The target is the MSMEG_0570 family nitrogen starvation response protein from Bacteroidota; the sequence shown may be one domain of it.

Target: MPEVNVTIEWPDKQKDSIYSPSTVLLQYIKSGDSLSIQDFDERISQALQLASQRVYERYGFECTSAMGELARLKARMASINDKNQLIKIL

Starting binder, a nanobody (VHH) of 116 residues: EVQLVESGGGQVETGGSLRLSCQASGSTSSIGVIAWFRQRPGKEREFVATIVFINSSITYGSSVKGRFTISRDNAKSTVYLQMNSLKPEDTAVYYCYAWSLLSESWGQGTQVTVSS

Predicted structure:
């Protein structure tokens, strides 16, 4: 499966690179988007879980990269109180 | 389903060190990430550090990078925050946070006070 990295900018302007083992991520977020934390959370949760599911279906074991990215992003978003703040997809 | 208890807080002089512990119990096998947050007096809670369990990836907040180190013991139930070169602005209540697909949990917090 082709893997992908997407660069984002958090509301505090810190840049971050999101890894996915599947290009399915590009169906959920795309360059040029500005998404609220709430919207990003929903999209990234769906995208990375689906990417992990596809790896499991193909290889028979959980993809640690997809689920690790989801866990990391969830923790990062937990510190952001205003869920209307924007993440930019670069 | 996961309970978190922080310990190791206390009072220390500027330049000193402290080591915080976060003991997880309950359904700990499903934990995806443990993180430390802090809340300074009159401020909103802010991110300090994460350790992702499945792949051991570590991330730090910019204000603590190079001074704080997050780590995990071999038994997978305890996460530590080694805090070095402490400054008065590190004074805060430090909270442990755990996330999984099933739930998220916060600890009750431990006070760290850095005197000048």
């Amino acid at each position: 499966m082709p893997e992908v990295n997407v660069t984002i900018e958090w509301p505090d302007k810190q840049k971050d690179s999101i890894y996915s083992p599947s290009t399915v991520l590009l169906q959920y977020i795309k360059s040029g988007d500005s998404l609220s934390i709430q919207d990003f959370d929903e999209r990234i949760s769906q995208a990375l879980q689906l990417a992990s599911q596809r790896v499991y279906e193909r290889y028979g074991f959980e993809c640690t990269s997809a689920m690790g990215e989801l866990a990391r992003l969830k923790a990062r978003m937990a510190s952001i109180n205003d869920k209307n703040q924007l993440i930019k997809i670069l | 389903e996961v309970q978190l208890v922080e310990s190791g807080g206390g009072q220390v002089e500027t330049g000193g060190s402290l080591r915080l512990s976060c003991q997880a119990s309950g359904s700990t096998s499903s934990i995806g990430v443990i993180a430390w947050f802090r809340q300074r007096p009159g401020k909103e809670r802010e991110f300090v550090a994460t350790i992702v369990f499945i792949n051991s990836s570590i991330t730090y907040g910019s204000s603590v990078k190079g001074r704080f180190t997050i780590s995990r013991d071999n038994a997978k139930s305890t996460v530590y925050l080694q805090m070095n070169s402490l400054k008065p602005e590190d004074t805060a209540v430090y909270y442990c946070y755990a996330w999984s697909l099933l739930s998220e949990s916060w600890g009750q917090g431990t006070q760290v006070t850095v005197s000048s």

Residues are numbered sequentially along each chain, not by an antibody scheme. Both the structures and the verdicts on the mutants were computed: they record how a prediction model saw the interface, not what a laboratory measured.

The first mutant carried V52Y in CDR2 with Y97I and L101F in CDR3. It ranked worse than the starting design, which stayed the template. In the template, V52 lay against the target's G68 and R72, Y97 against A75 and A78, and L101 against Q49 and M67. The model found no dependable placement for the mutant. Tyrosine is much bulkier than valine, so crowding at position 52 may have contributed, but the three mutations were not separated.

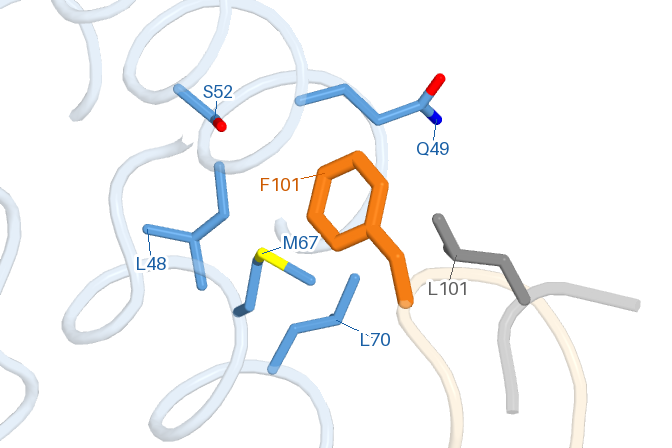
Close-up of L101F, with the old side chain in gray, the new one in orange and the target's residues, including Q49, M67 and L70, in blue. Here and below, any dashes link polar atoms that lie close in one sampled model; some don't hold up in repeat predictions, and the text doesn't count them.

The next mutant combined G32L in CDR1 with V52T and S57R in CDR2. It was a far better predicted binder and became the template. The clearest change was at position 57: S57 had only grazed the target's R72, whereas R57 formed a salt bridge with E69 and lay along R72, despite the like charge there. T52 kept contact with R72, and L32 touched A71 no more than G32 had. Elsewhere, N55 reached T64 and S62 hydrogen-bonded to Q14. The new charge pair probably helped, though the gain belongs to the set.

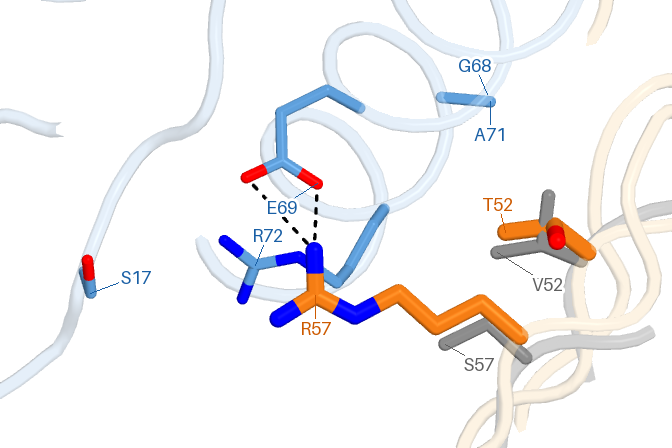
Close-up of V52T and S57R beside the target's G68, E69 and R72.

V33A in CDR1 was then tried with T52V and I54R in CDR2. This mutant ranked far worse, and the template was kept. V33 had rested on the target's A71 and A75, T52 on R72, and I54 on T64 and M67; the mutant had no trustworthy pose in which to look for replacements. Alanine is smaller than valine, so lost hydrophobic contact at position 33 is one possible reason, unproven in this combination.

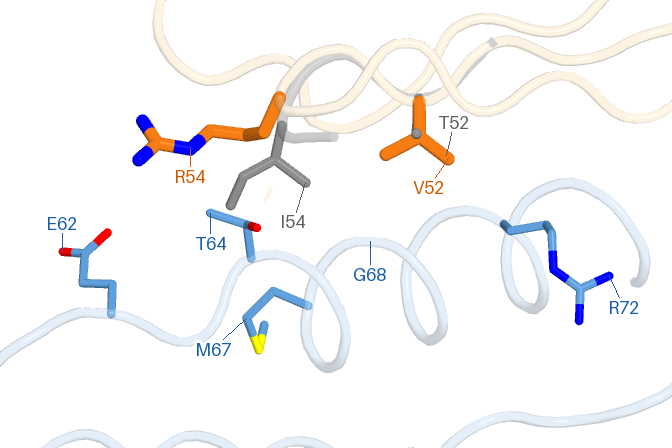
Close-up of I54R and T52V, with the mutant laid onto the earlier design's pose, near the target's E62, T64, M67 and R72.

Another mutant carried L32D in CDR1 with N55P and T59I in CDR2. It was predicted to be strongly deleterious, so the template did not change. L32 had made slight contact with the target's A71, N55 had touched T64, and T59 had touched R72. None of these could be traced in the mutant, whose position on the target was unclear. Aspartate puts a charge where a nonpolar side chain had faced an alanine, a plausible part of the loss.

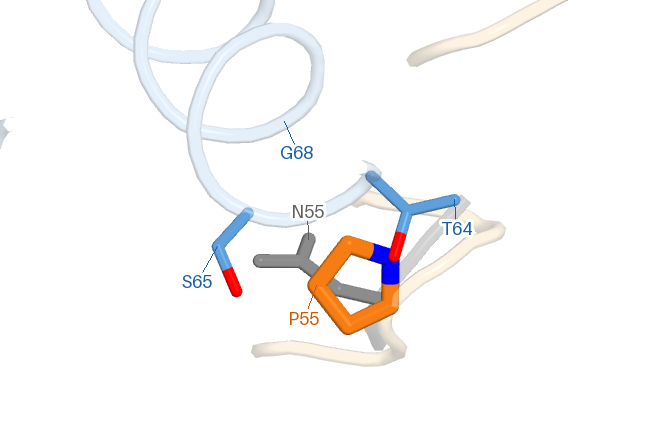
Close-up of N55P near the target's T64, S65 and G68.

I54R in CDR2 came next, paired with L101P in CDR3. The pair ranked better, and this mutant became the new template. R54 kept the contact with the target's T64 and added a salt bridge with E62, while giving up M67. P101 only brushed M67, which L101 had covered more fully. Around them, N55 also reached S65, R57 hydrogen-bonded to the backbone of S17, and the backbone of Y60 took over from S62 in bonding to Q14. Opposite charges meeting at E62 offer a likely reason, but L101P may have mattered too.

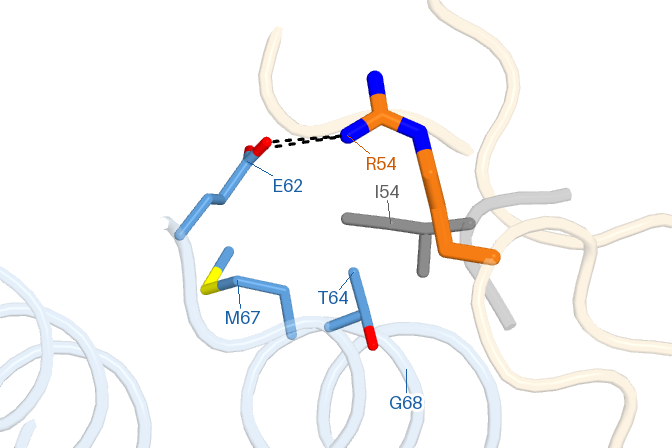
Close-up of I54R beside the target's E62, T64 and M67.

The following mutant joined V33I in CDR1 to R54P in CDR2. It ranked far below the template, which was retained. V33 had been in contact with the target's A71 and A75, and R54 with E62 and T64. No reliable binding pose emerged for the mutant. Proline has no charge to pair with E62, which may explain part of the drop; the effect of the larger isoleucine cannot be told apart from it.

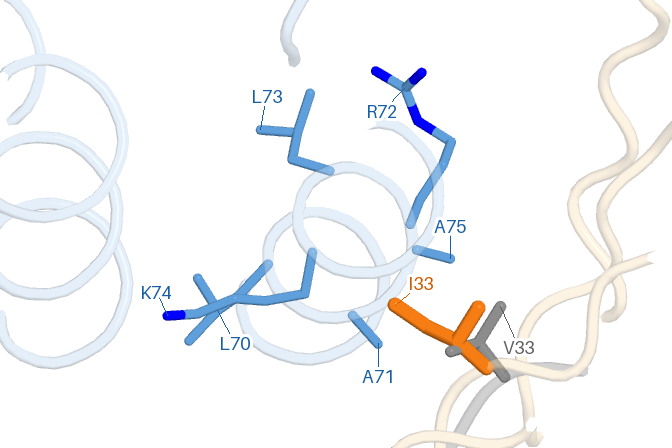
Close-up of V33I, with the mutant laid onto the earlier design's pose, near the target's A71, K74 and A75.

A35G in CDR1, T50I and R57L in CDR2 made up the next mutant. It was a far poorer predicted binder, and the template stood. A35 and T50 had made only light contact, A35 with the target's A75 and T50 with R72 and A75. R57 had done much more, bonding to the S17 backbone and pairing with E69. Leucine cannot form that charge pair, a probable contributor, although the mutant's own contacts could not be read.

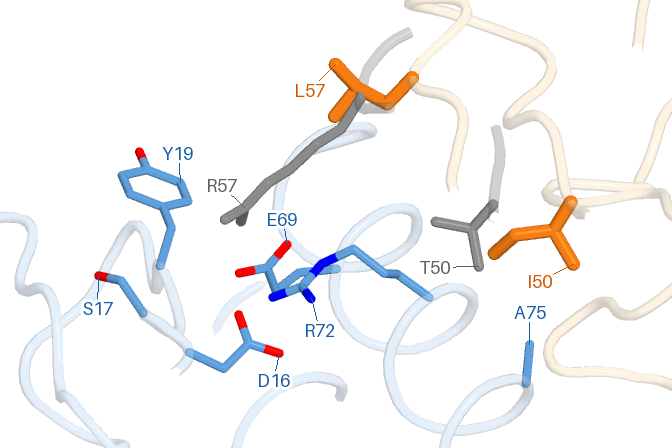
Close-up of R57L and T50I beside the target's S17, E69, R72 and A75.

Next came V33M in CDR1 with R57T in CDR2. The mutant ranked far worse and was not carried forward. M33 still covered the target's A71 and A75, as V33 had. T57, however, held nothing steadily, so the links to S17, E69 and R72 disappeared. Contacts from R45 to S79, N55 to S65 and the Y60 backbone to Q14 went as well. Losing the positive charge opposite E69 is the likelier reason, though methionine was not tested alone.

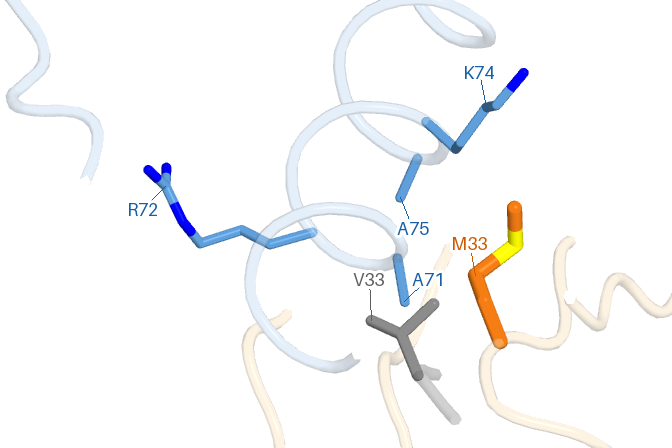
Close-up of V33M against the target's A71, K74 and A75.

R54I and R57G in CDR2 were combined with P101K in CDR3. The result was predicted to be highly deleterious, leaving the template in place. I54 touched the target's T64 and M67 but lost the charge pair with E62, which K101 now made instead. G57 kept none of the contacts of R57, and N55 gained a hydrogen bond to the T64 backbone while leaving S65. One new salt bridge apparently did not make up for the two that were lost.

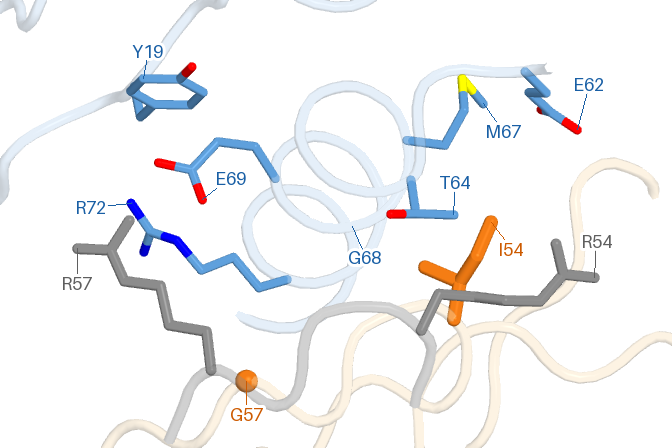
Close-up of R54I and R57G near the target's E62, M67, E69 and R72.

T52I and R54I, neighbors in CDR2, were the next pair. This mutant ranked lower than the template, without the collapse seen in some others, and was dropped. I52 kept the target's R72 but not G68. I54 spread over T64, M67 and G68, yet could not pair with E62. F37 gained A78, while R45, F47 and N55 lost their contacts with S79, R76 and S65. The extra hydrophobic contact seems not to have compensated for the missing charge pair.

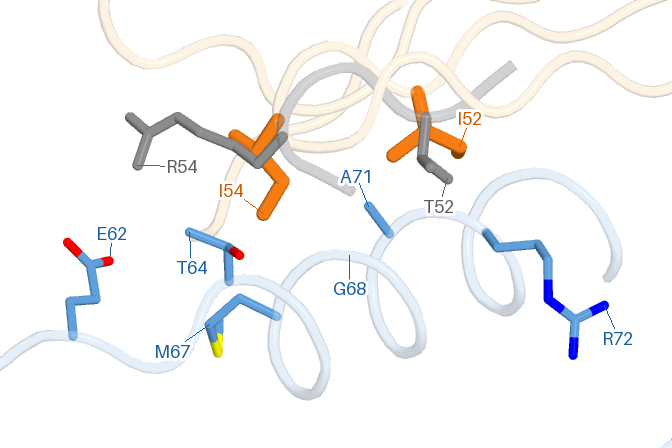
Close-up of R54I and T52I beside the target's E62, T64, M67, G68 and R72.

V33F in CDR1 was tested with R57G in CDR2. It ranked far worse, and the template remained. The modelled binder sat differently on the target: F33 lay against M67, L70 and A71, no longer A75, and G57 only grazed T64. Phenylalanine is much larger than valine, which may have encouraged the shift, but the loss of R57 came with it.

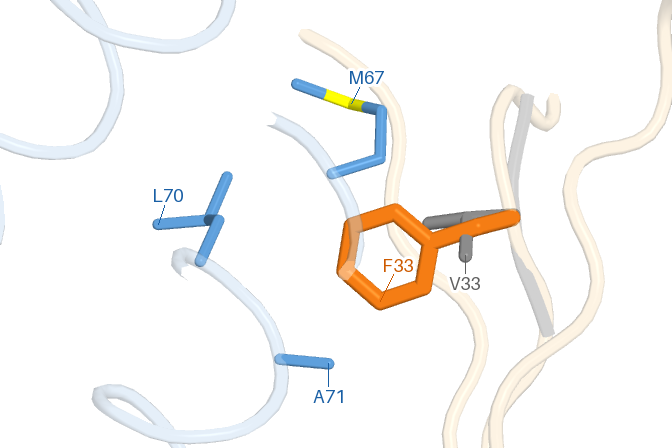
Close-up of V33F, with the old binder laid onto the new pose, near the target's M67, L70 and A71.

L32P in CDR1 was combined with T50Q and N55L in CDR2. The mutant was a far poorer predicted binder, so nothing was carried forward. In the template, L32 rested on the target's A71, T50 made slight contact with R72 and A75, and N55 met T64 and S65. The model could not place the mutant confidently. Leucine lacks the polar group of asparagine, perhaps a poor exchange beside T64 and S65, but any of the three could have done the damage.

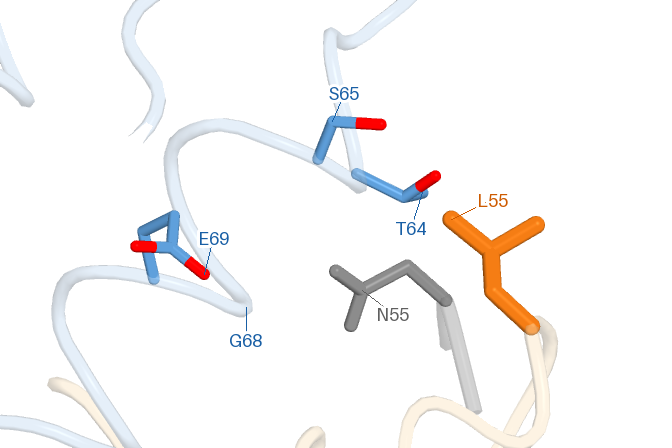
Close-up of N55L near the target's T64, S65 and G68.

Three CDR2 mutations, N55G, R57S and I58T, were then made together. They ranked far below the template, which was kept. I58 had held no steady contact with the target, so the known losses lay at N55, which had met T64 and S65, and at R57, which had engaged S17, E69 and R72. The mutant's pose was too uncertain to show more. Serine is uncharged and cannot replace arginine's pairing with E69, a likely part of the cause.

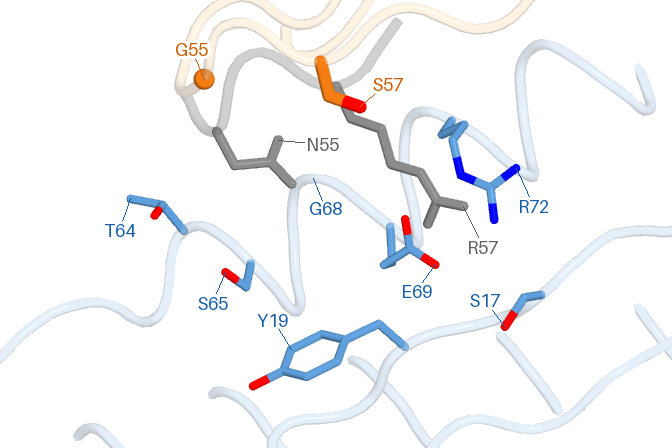
Close-up of R57S and N55G, with the mutant laid onto the earlier design's pose, near the target's S17, T64, S65, E69 and R72.

T52S and N55P in CDR2 were joined by Y97H in CDR3. This mutant was predicted to be far worse, and the template was unchanged. T52 had contacted the target's G68 and R72, N55 had contacted T64 and S65, and Y97 had contacted A75 and A78. No settled pose showed what took their place. Serine is only slightly smaller than threonine, so the heavier suspicion falls on the other two mutations, without proof.

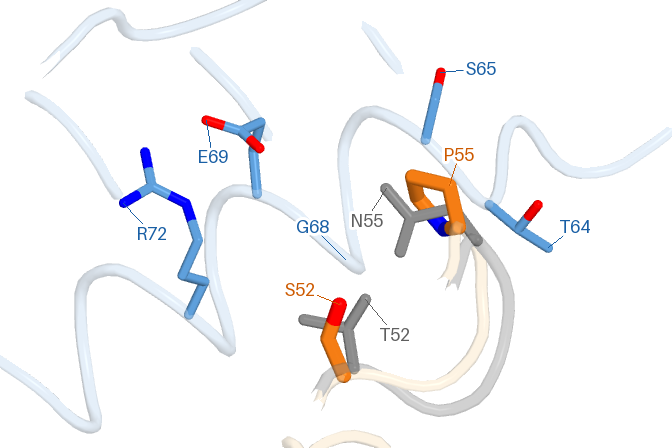
Close-up of N55P and T52S beside the target's T64, S65, G68 and R72.

The next mutant changed three nearby CDR2 positions: R54G, N55I and R57P. It ranked worse, and the template held its place. G54 made no lasting contact, ending the salt bridge with the target's E62; I55 kept S65 but not T64; P57 stayed near R72 but lost S17 and E69. S56 gained hydrogen bonds to E69, one of them to its backbone. Those new polar contacts may have softened the loss of both arginines.

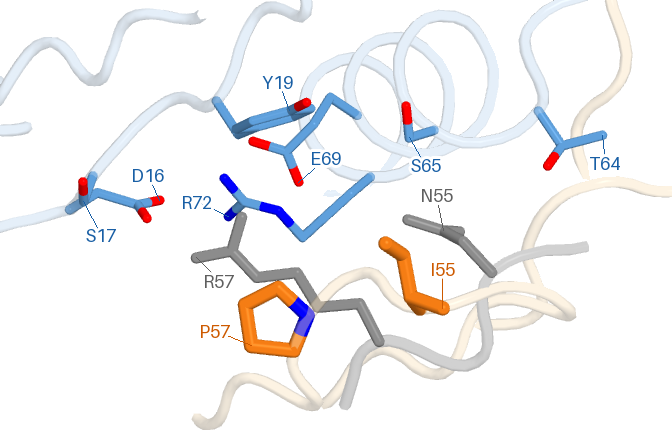
Close-up of R57P and N55I near the target's S17, T64, S65, E69 and R72.

L32W in CDR1 was combined with R54Y and R57H in CDR2. The mutant was predicted to be about neutral, so the template was not replaced. W32 touched the target's M67 as well as A71, and Y54 met T64 and M67. In exchange, the salt bridges with E62 and E69 were gone, with H57 only skimming E69 and R72. The link to Q14 passed from the Y60 backbone to that of S62. Added aromatic contact may have balanced the lost charge pairs.

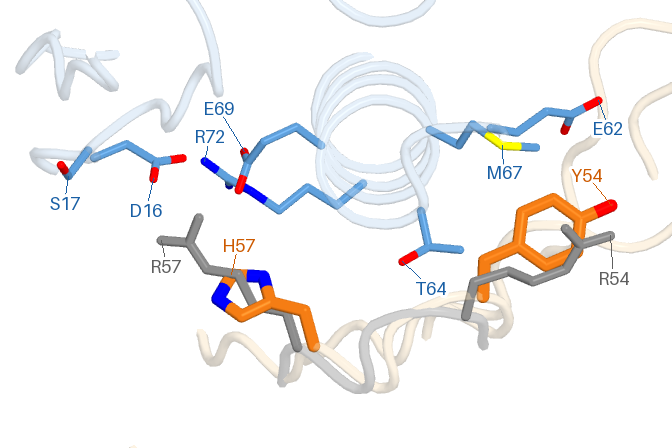
Close-up of R57H and R54Y beside the target's E62, T64, M67, E69 and R72.

T52V and R54K in CDR2 formed the next pair. It ranked worse than the template and went no further. V52 still met the target's G68 and R72, and K54 kept both the salt bridge with E62 and the contact with T64. Only N55's contact with S65 was lost. These contacts do not fully explain the result, although valine does lack threonine's polar hydroxyl.

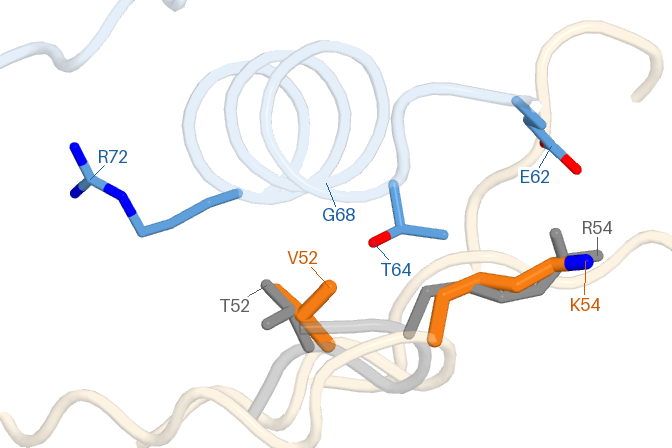
Close-up of T52V and R54K near the target's E62, T64, G68 and R72.

L32A in CDR1, R57H in CDR2 and Y97F in CDR3 were tried together. The mutant ranked far worse, leaving the template as it was. L32 had rested on the target's A71 and Y97 on A75 and A78, while R57 had held S17, E69 and R72. No firm pose was found for the mutant. Because H57 had been part of a neutral combination, it is unlikely to be the whole reason; the smaller A32 or the loss of tyrosine's hydroxyl may have added to it.

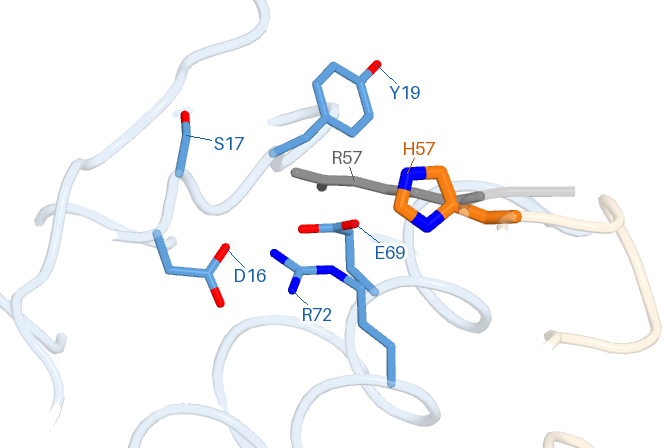
Close-up of R57H beside the target's S17, E69 and R72.

V33L in CDR1 was joined by N55M and R57H in CDR2. This mutant was also a far poorer predicted binder, and the template stayed. V33 had touched the target's A71 and A75, N55 had touched T64 and S65, and R57 had bridged to E69. The model offered no convincing arrangement for the new side chains. Methionine cannot offer asparagine's polar group to T64 and S65, one possible factor among three.

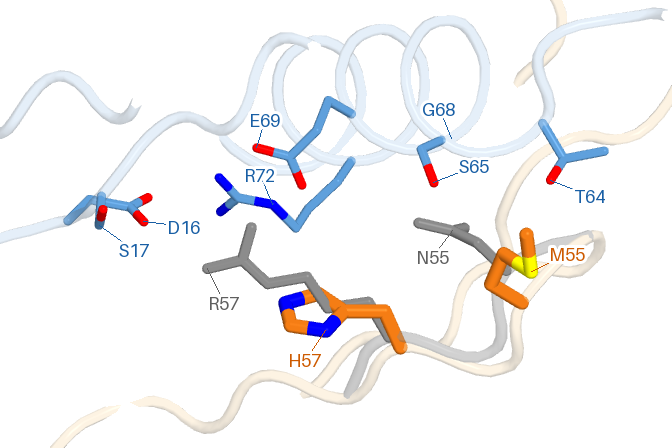
Close-up of R57H and N55M, with the mutant laid onto the earlier design's pose, near the target's S17, T64, S65, E69 and R72.

The best-ranked design overall was therefore the mutant that added I54R and L101P to G32L, V52T and S57R. It ranked far better than the starting design, and its modelled interface was confident.

Final binder: EVQLVESGGGQVETGGSLRLSCQASGSTSSILVIAWFRQRPGKEREFVATITFRNSRITYGSSVKGRFTISRDNAKSTVYLQMNSLKPEDTAVYYCYAWSPLSESWGQGTQVTVSS

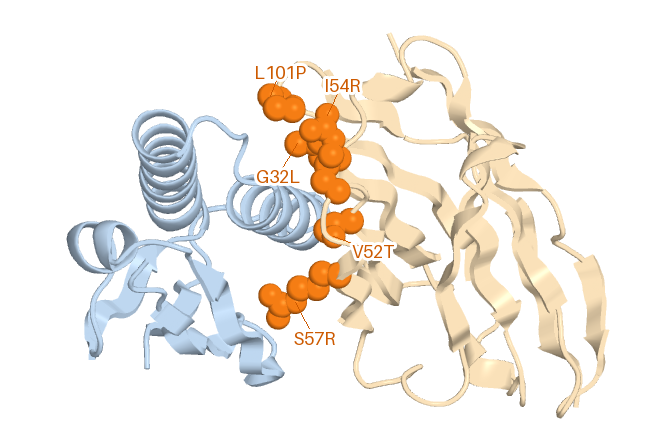
The whole final complex, with the target in pale blue, the binder in pale orange and the side chains that differ from the start as orange spheres.

For this target, the predictions favor a binder that pairs a snug hydrophobic surface with well-placed positive charge. The target offers small alanines, A71, A75 and A78, with the acidic E62 and E69 nearby. V33 and Y97 cover the alanines, and W99, never mutated, lies on L70, A71 and K74. Valine is the safest choice at 33: alanine, isoleucine, leucine, methionine and phenylalanine all appeared in far worse mutants, though never alone. Tyrosine is likewise favored at 97 over isoleucine, histidine or phenylalanine. At 32, leucine suits A71 and tryptophan was tolerated in one neutral combination; aspartate, proline and alanine all came with large losses.

Arginine is favored at 54, facing E62, and at 57, facing E69. Neither is strictly irreplaceable, since Y54 and H57 together with W32 came out neutral, but most other replacements sat in mutants that ranked worse or far worse. Threonine at 52 and asparagine at 55 are the favored small polar residues between them, and no mutant that replaced either one in the final design matched it. At 101, proline came with a gain, while phenylalanine and lysine came with losses.

What the predictions advise against is removing both arginines without new contacts to compensate, putting proline at 54 or 55, and enlarging or shrinking V33. Because nearly every lesson comes from combined mutations, single mutants would be the natural way to test each one.